Side-chain chemistry at an antibody interface with a DNA alkylation repair enzyme

An acidic protein surface poses a chemical problem: carboxylates are costly to strip of water, yet a binder must approach closely to reach the nonpolar groups between them. The site studied here, on a bacterial DNA alkylation repair enzyme, was a largely helical surface of this kind, and the binder was an antibody Fv. Nothing was made or measured; all structures and outcomes were computed.

Target sequence: MAHLTARMTNALKYFSIEDSEVTSAERLAIEIERKYSSRILGEVLQNIYVRYNDYPNMLIGICKSIGYFELNDVMPWGPTMLVGLLSHKNESVKEYAVAIVENWADVDLLPLLKNLDCASVWLKEYIQDVVSYLEECNVLRKEII

Starting binder: VH: QVQLVQSGAEVKKPGSSVKVSCKASGGTFYYYRISWVRQAPGQGLEWMGWIMIILDKANYAQKFQGRVIITADESSNTAYMELNSLKSEDTAVYYCAKRPDYGEDSDESVSRFALGIWGQGTMVTVSS VL: DIVLTQTPLSLPVSLGDQASISCRSSQSVEELDGVPVFHWYLQKPGQSPKLLIYKVSNRASGVPDRFSGSGSGTDFTLKISRVEAEDLGVYFCSQFEDKFRFTFGAGTKLELK

Numbering runs sequentially along each chain, without an antibody scheme. Binder residues are marked heavy or light, and their partners belong to the target. Each design was built on, and compared with, the best design so far.

The first design combined heavy p.Arg33Pro and p.Lys57Asn, and predicted binding fell sharply. Heavy Arg33, in CDR-H1, had formed a salt bridge with target Glu102 and a hydrogen bond with Tyr126. Heavy Lys57, in CDR-H2, had paired with target Glu70, bonded to the Tyr68 backbone and lain against Asn103. Both positive charges were removed, but no reliable pose emerged to show which mattered.

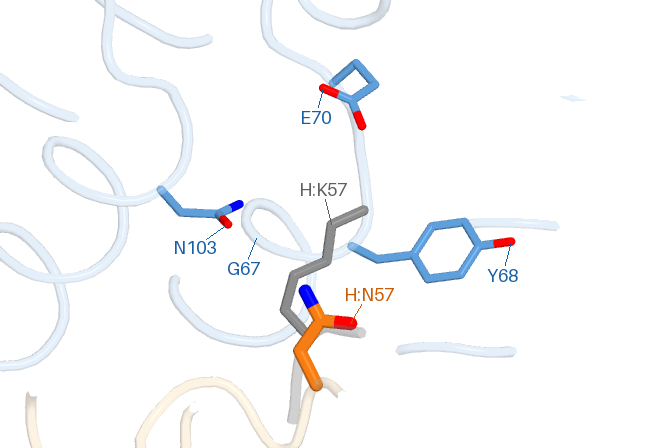
Heavy p.Lys57Asn near target Gly67, Tyr68, Glu70 and Asn103, with the old side chain gray, the new one orange and target residues blue. Dashes in these pictures mark polar contacts in a single prediction; a bond that most other predictions lack is treated as absent in the text.

For heavy p.Lys57Tyr alone, the affinity forecast was steeply down. The binder could not be placed with confidence. Tyrosine lacks the flexible, positively charged arm that had served both target Glu70 and a backbone carbonyl, which probably explained the loss.

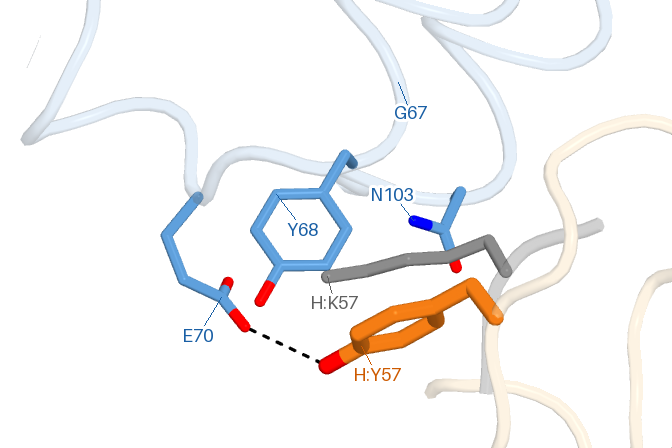
Heavy p.Lys57Tyr near target Gly67, Tyr68, Glu70 and Asn103.

The variant with heavy p.Met52Pro and p.Gly103Leu was estimated to have far lower affinity. Heavy Met52 had rested on target Ala99, Glu102 and Asn103, while heavy Gly103, in CDR-H3, had only grazed Trp122. No dependable pose was found. Introducing proline or removing glycine restricts the backbone, so either swap might have distorted its loop.

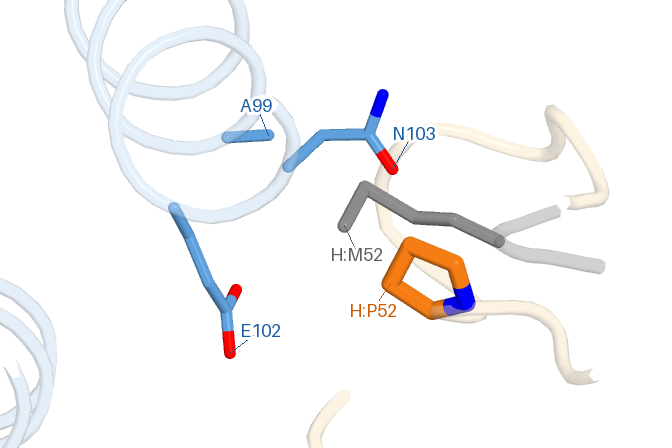
Heavy p.Met52Pro near target Ala99, Glu102 and Asn103.

After heavy p.Arg33Lys and p.Ile54Trp, the binder was expected to show a large loss in affinity. Heavy Ile54, in CDR-H2, had fitted against target Glu95, Tyr96 and Ala99. The new pose was uncertain; tryptophan may have been too bulky there, or lysine a poor substitute for arginine's hydrogen-bonding group.

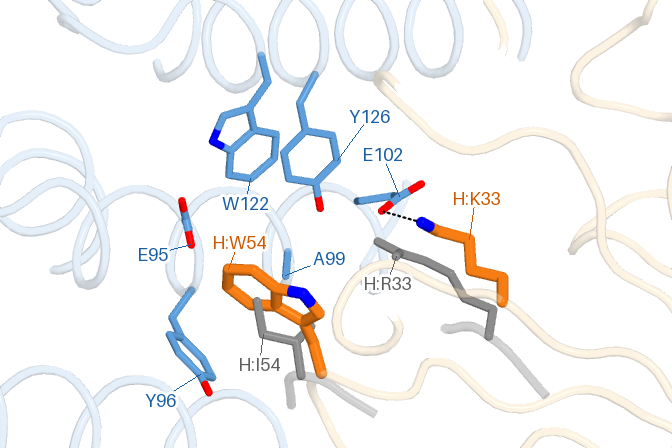
Heavy p.Ile54Trp and p.Arg33Lys near target Glu95, Tyr96, Ala99, Glu102, Trp122 and Tyr126.

With heavy p.Lys57Leu and light p.Asp33Arg in place, modelled binding was much weaker. Light Asp33, in CDR-L1, had bonded through its backbone to target Glu136 while holding a like charge nearby. Arginine could in principle have relieved that repulsion, but no trustworthy pose resulted, as with every earlier removal of heavy Lys57.

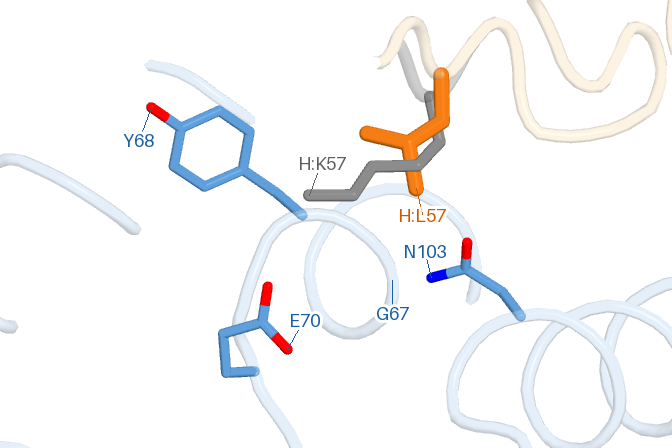
Heavy p.Lys57Leu near target Gly67, Tyr68, Glu70 and Asn103.

When heavy p.Tyr30Arg was made, predicted binding rose sharply. The CDR-H1 tyrosine had hydrogen-bonded to target Glu95 and leaned on Tyr96. Arginine formed a salt bridge with Glu95, kept the Tyr96 packing and added a hydrogen bond to that residue. Supplying a countercharge without sacrificing packing probably accounted for the gain, and this became the best design so far.

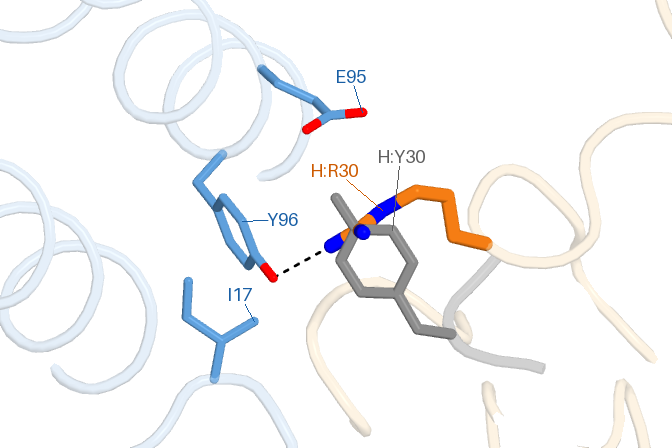
Heavy p.Tyr30Arg near target Ile17, Glu95 and Tyr96.

For heavy p.Tyr31Phe with p.Arg112Val, the affinity forecast was far lower. In the best design so far, heavy Tyr31 hydrogen-bonded to target Glu95 and packed against Glu95, Trp122 and Tyr126; phenylalanine, lacking the hydroxyl, kept only the packing. Heavy Arg112, in CDR-H3, had paired with target Asp129 and contacted Ser132, Tyr133 and Glu136, whereas valine reached only Tyr133. Either loss of a carboxylate partner could have been responsible.

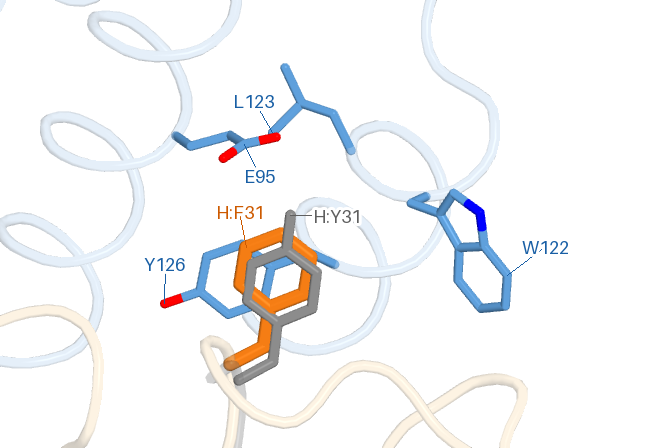
Heavy p.Tyr31Phe near target Glu95, Trp122, Leu123 and Tyr126.

The variant with heavy p.Tyr31Leu and light p.Leu32Trp was estimated to bind much more weakly. Heavy Leu31 likewise preserved the packing but could not hydrogen-bond to target Glu95. Light Trp32 stayed on target Glu136 but exchanged Cys137 and Asn138 for Glu135 and Val139. The missing bond was again a plausible cause, though the larger ring could also have contributed.

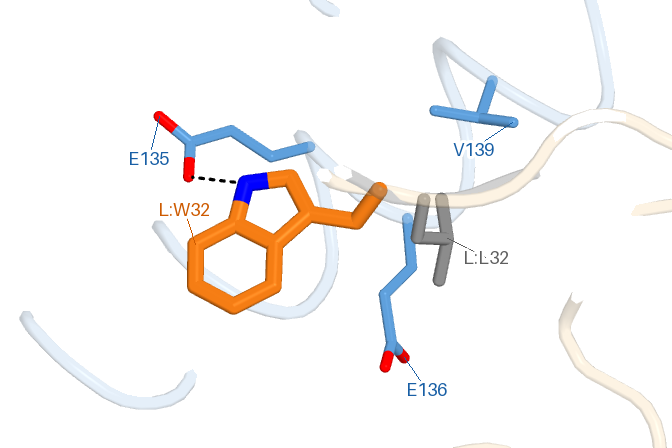
Light p.Leu32Trp near target Glu135, Glu136 and Val139, with the old binder laid onto the new pose.

After heavy p.Tyr31Trp and p.Leu55Ile, the binder was expected to lose affinity, by a clear margin. Heavy Trp31 retained the packing without the bond to target Glu95. Heavy Ile55, in CDR-H2, added target Ile100 to leucine's contacts with Ala99 and Asn103. The pose shifted, however, drawing heavy Ile54 off target Glu95 and bringing heavy Asp56 near the like-charged Glu26.

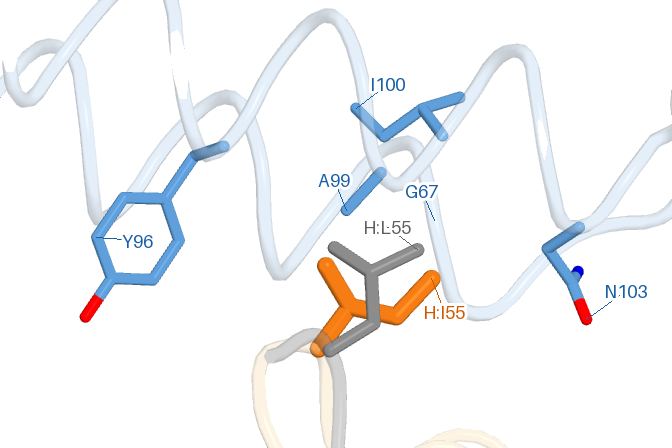
Heavy p.Leu55Ile near target Gly67, Tyr96, Ala99, Ile100 and Asn103.

With heavy p.Thr28Ile and p.Leu55Asn in place, modelled binding was far weaker. Heavy Ile28, in CDR-H1, packed against target Trp122, which threonine had scarcely reached. Heavy Asn55 kept only target Ala99, and heavy Lys57 lost its salt bridge to Glu70. A polar amide may have suited this partly nonpolar patch poorly, although neither swap was tried alone.

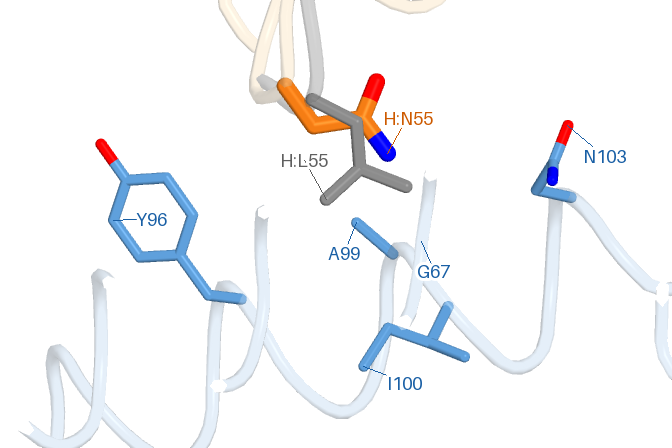
Heavy p.Leu55Asn near target Gly67, Tyr96, Ala99, Ile100 and Asn103.

When heavy p.Tyr31His and light p.Val35Phe were made, predicted binding went up. Histidine, unlike the earlier replacements, kept the hydrogen bond to target Glu95, and it still lay against Trp122 and Tyr126. Light Phe35, in CDR-L1, reached target Leu140, where valine had made no lasting contact. Preserving a polar bond while adding nonpolar contact may have produced the gain, and both swaps were carried forward.

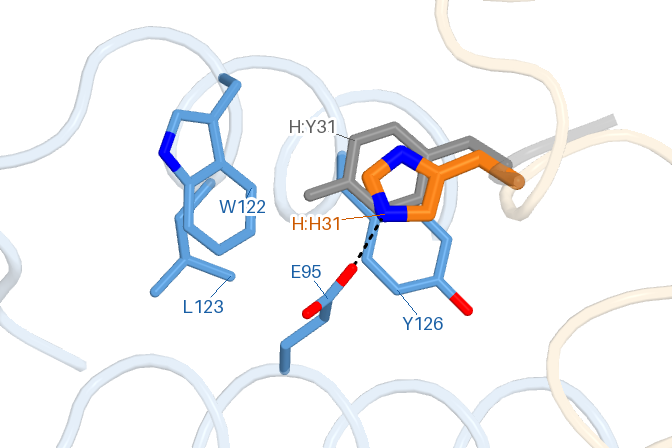
Heavy p.Tyr31His near target Glu95, Trp122, Leu123 and Tyr126.

For heavy p.Arg30Glu with p.Arg33Lys, the affinity forecast dropped steeply. Heavy Glu30 replaced the salt bridge to target Glu95 with a close approach of like charges. Heavy Lys33 still paired with target Glu102 but lost arginine's contacts with Tyr133, and the pose moved. Charge reversal seemed the likelier cause, given the earlier result at heavy position 30.

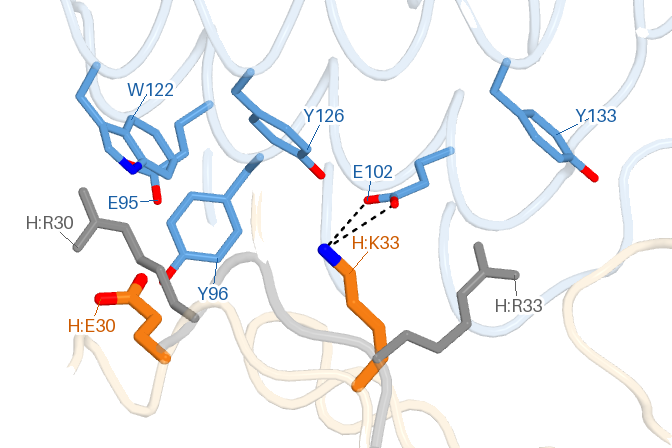
Heavy p.Arg30Glu and p.Arg33Lys near target Glu95, Tyr96, Glu102, Trp122, Tyr126 and Tyr133.

The variant with heavy p.Pro100Phe and p.Phe113Tyr, both in CDR-H3, was estimated to have lower affinity. Heavy position 100 made no persistent target contact with either residue. Heavy Phe113 had covered target Tyr133, Glu136 and Cys137, but tyrosine touched only Tyr133 in a shifted pose. The added hydroxyl may have fitted badly, or losing proline may have reshaped the loop.

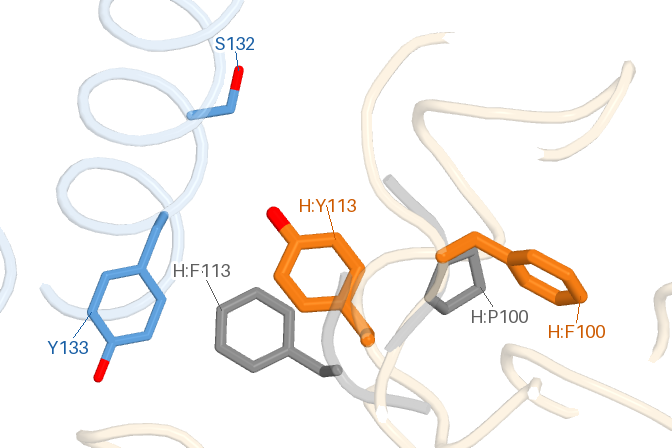
Heavy p.Phe113Tyr and p.Pro100Phe near target Ser132 and Tyr133, with the old binder laid onto the new pose.

After heavy p.Ile54Phe and p.Tyr102Lys, a large loss in affinity was expected. Heavy Phe54 kept isoleucine's partners and added target Trp122, but heavy His31 lost its bond to Glu95, perhaps through crowding. Heavy Tyr102, in CDR-H3, had packed on target Glu125 and Gln128 and bonded through its backbone to Asp129. Lysine merely brushed the two acids, forming no salt bridge.

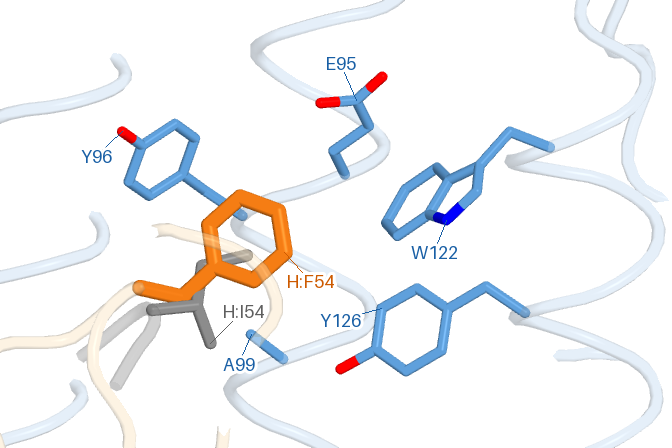
Heavy p.Ile54Phe near target Glu95, Tyr96, Ala99, Trp122 and Tyr126.

With heavy p.Met52Phe and p.Phe113Leu in place, modelled binding was stronger. Heavy Phe52 occupied methionine's patch on target Ala99, Glu102 and Asn103, while heavy Leu113 kept Tyr133 and Glu136 but released Cys137. Light Lys99 gained a salt bridge to target Glu70, and heavy Arg33 lost its own to Glu102. These contacts did not clearly explain the gain. Both swaps entered the best design so far.

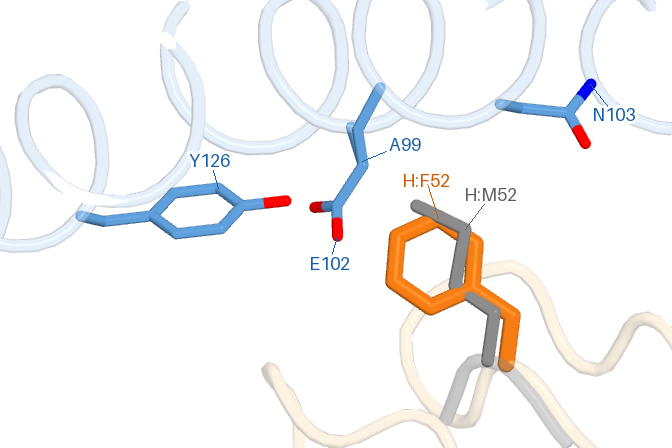
Heavy p.Met52Phe near target Ala99, Glu102, Asn103 and Tyr126.

When heavy p.Tyr32Phe and p.Tyr102Arg were made, predicted binding stayed about the same. Heavy position 32 had no stable target contact before or after. Heavy Arg102 gave up the packing on target Glu125 and Gln128 but kept the backbone bond to Asp129, suggesting that this bond mattered more than the ring. Neither swap was retained.

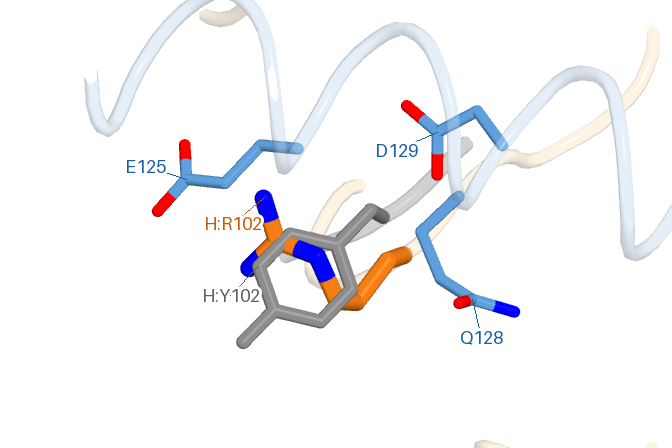
Heavy p.Tyr102Arg near target Glu125, Gln128 and Asp129.

The best design overall therefore carried heavy p.Tyr30Arg, p.Tyr31His, p.Met52Phe and p.Phe113Leu, with light p.Val35Phe. It had a confidently modelled interface and was predicted to bind far better than the starting binder.

Final binder: VH: QVQLVQSGAEVKKPGSSVKVSCKASGGTFRHYRISWVRQAPGQGLEWMGWIFIILDKANYAQKFQGRVIITADESSNTAYMELNSLKSEDTAVYYCAKRPDYGEDSDESVSRLALGIWGQGTMVTVSS VL: DIVLTQTPLSLPVSLGDQASISCRSSQSVEELDGFPVFHWYLQKPGQSPKLLIYKVSNRASGVPDRFSGSGSGTDFTLKISRVEAEDLGVYFCSQFEDKFRFTFGAGTKLELK

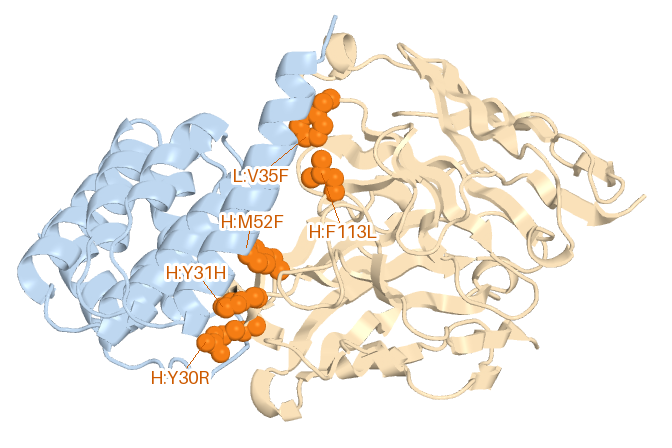
The whole final complex, with the target pale blue, the binder pale orange and side chains that differ from the start as orange spheres.

For this target, the predictions favored positive charges placed directly against carboxylates. Single swaps supported heavy Arg30 at target Glu95 and heavy Lys57 at Glu70. The final model also paired heavy Arg99 with target Glu102, heavy Arg112 with Asp129, light Lys55 with Glu136 and light Lys99 with Glu70. Evidence from paired swaps was less certain, but favored a ring at heavy position 31 that could hydrogen-bond to target Glu95. It also favored nonpolar side chains at heavy 52, 54 and 55 around target Ala99, at heavy 113 on Tyr133, and at light 35 on Leu140.

The predictions argued chiefly against replacing heavy Lys57. With less certainty, they disfavored an acid at heavy 30, proline at heavy 33 or 52, large rings at heavy 54 and a polar amide at heavy 55. Added packing or charge generally failed to pay when an established polar contact was lost in exchange.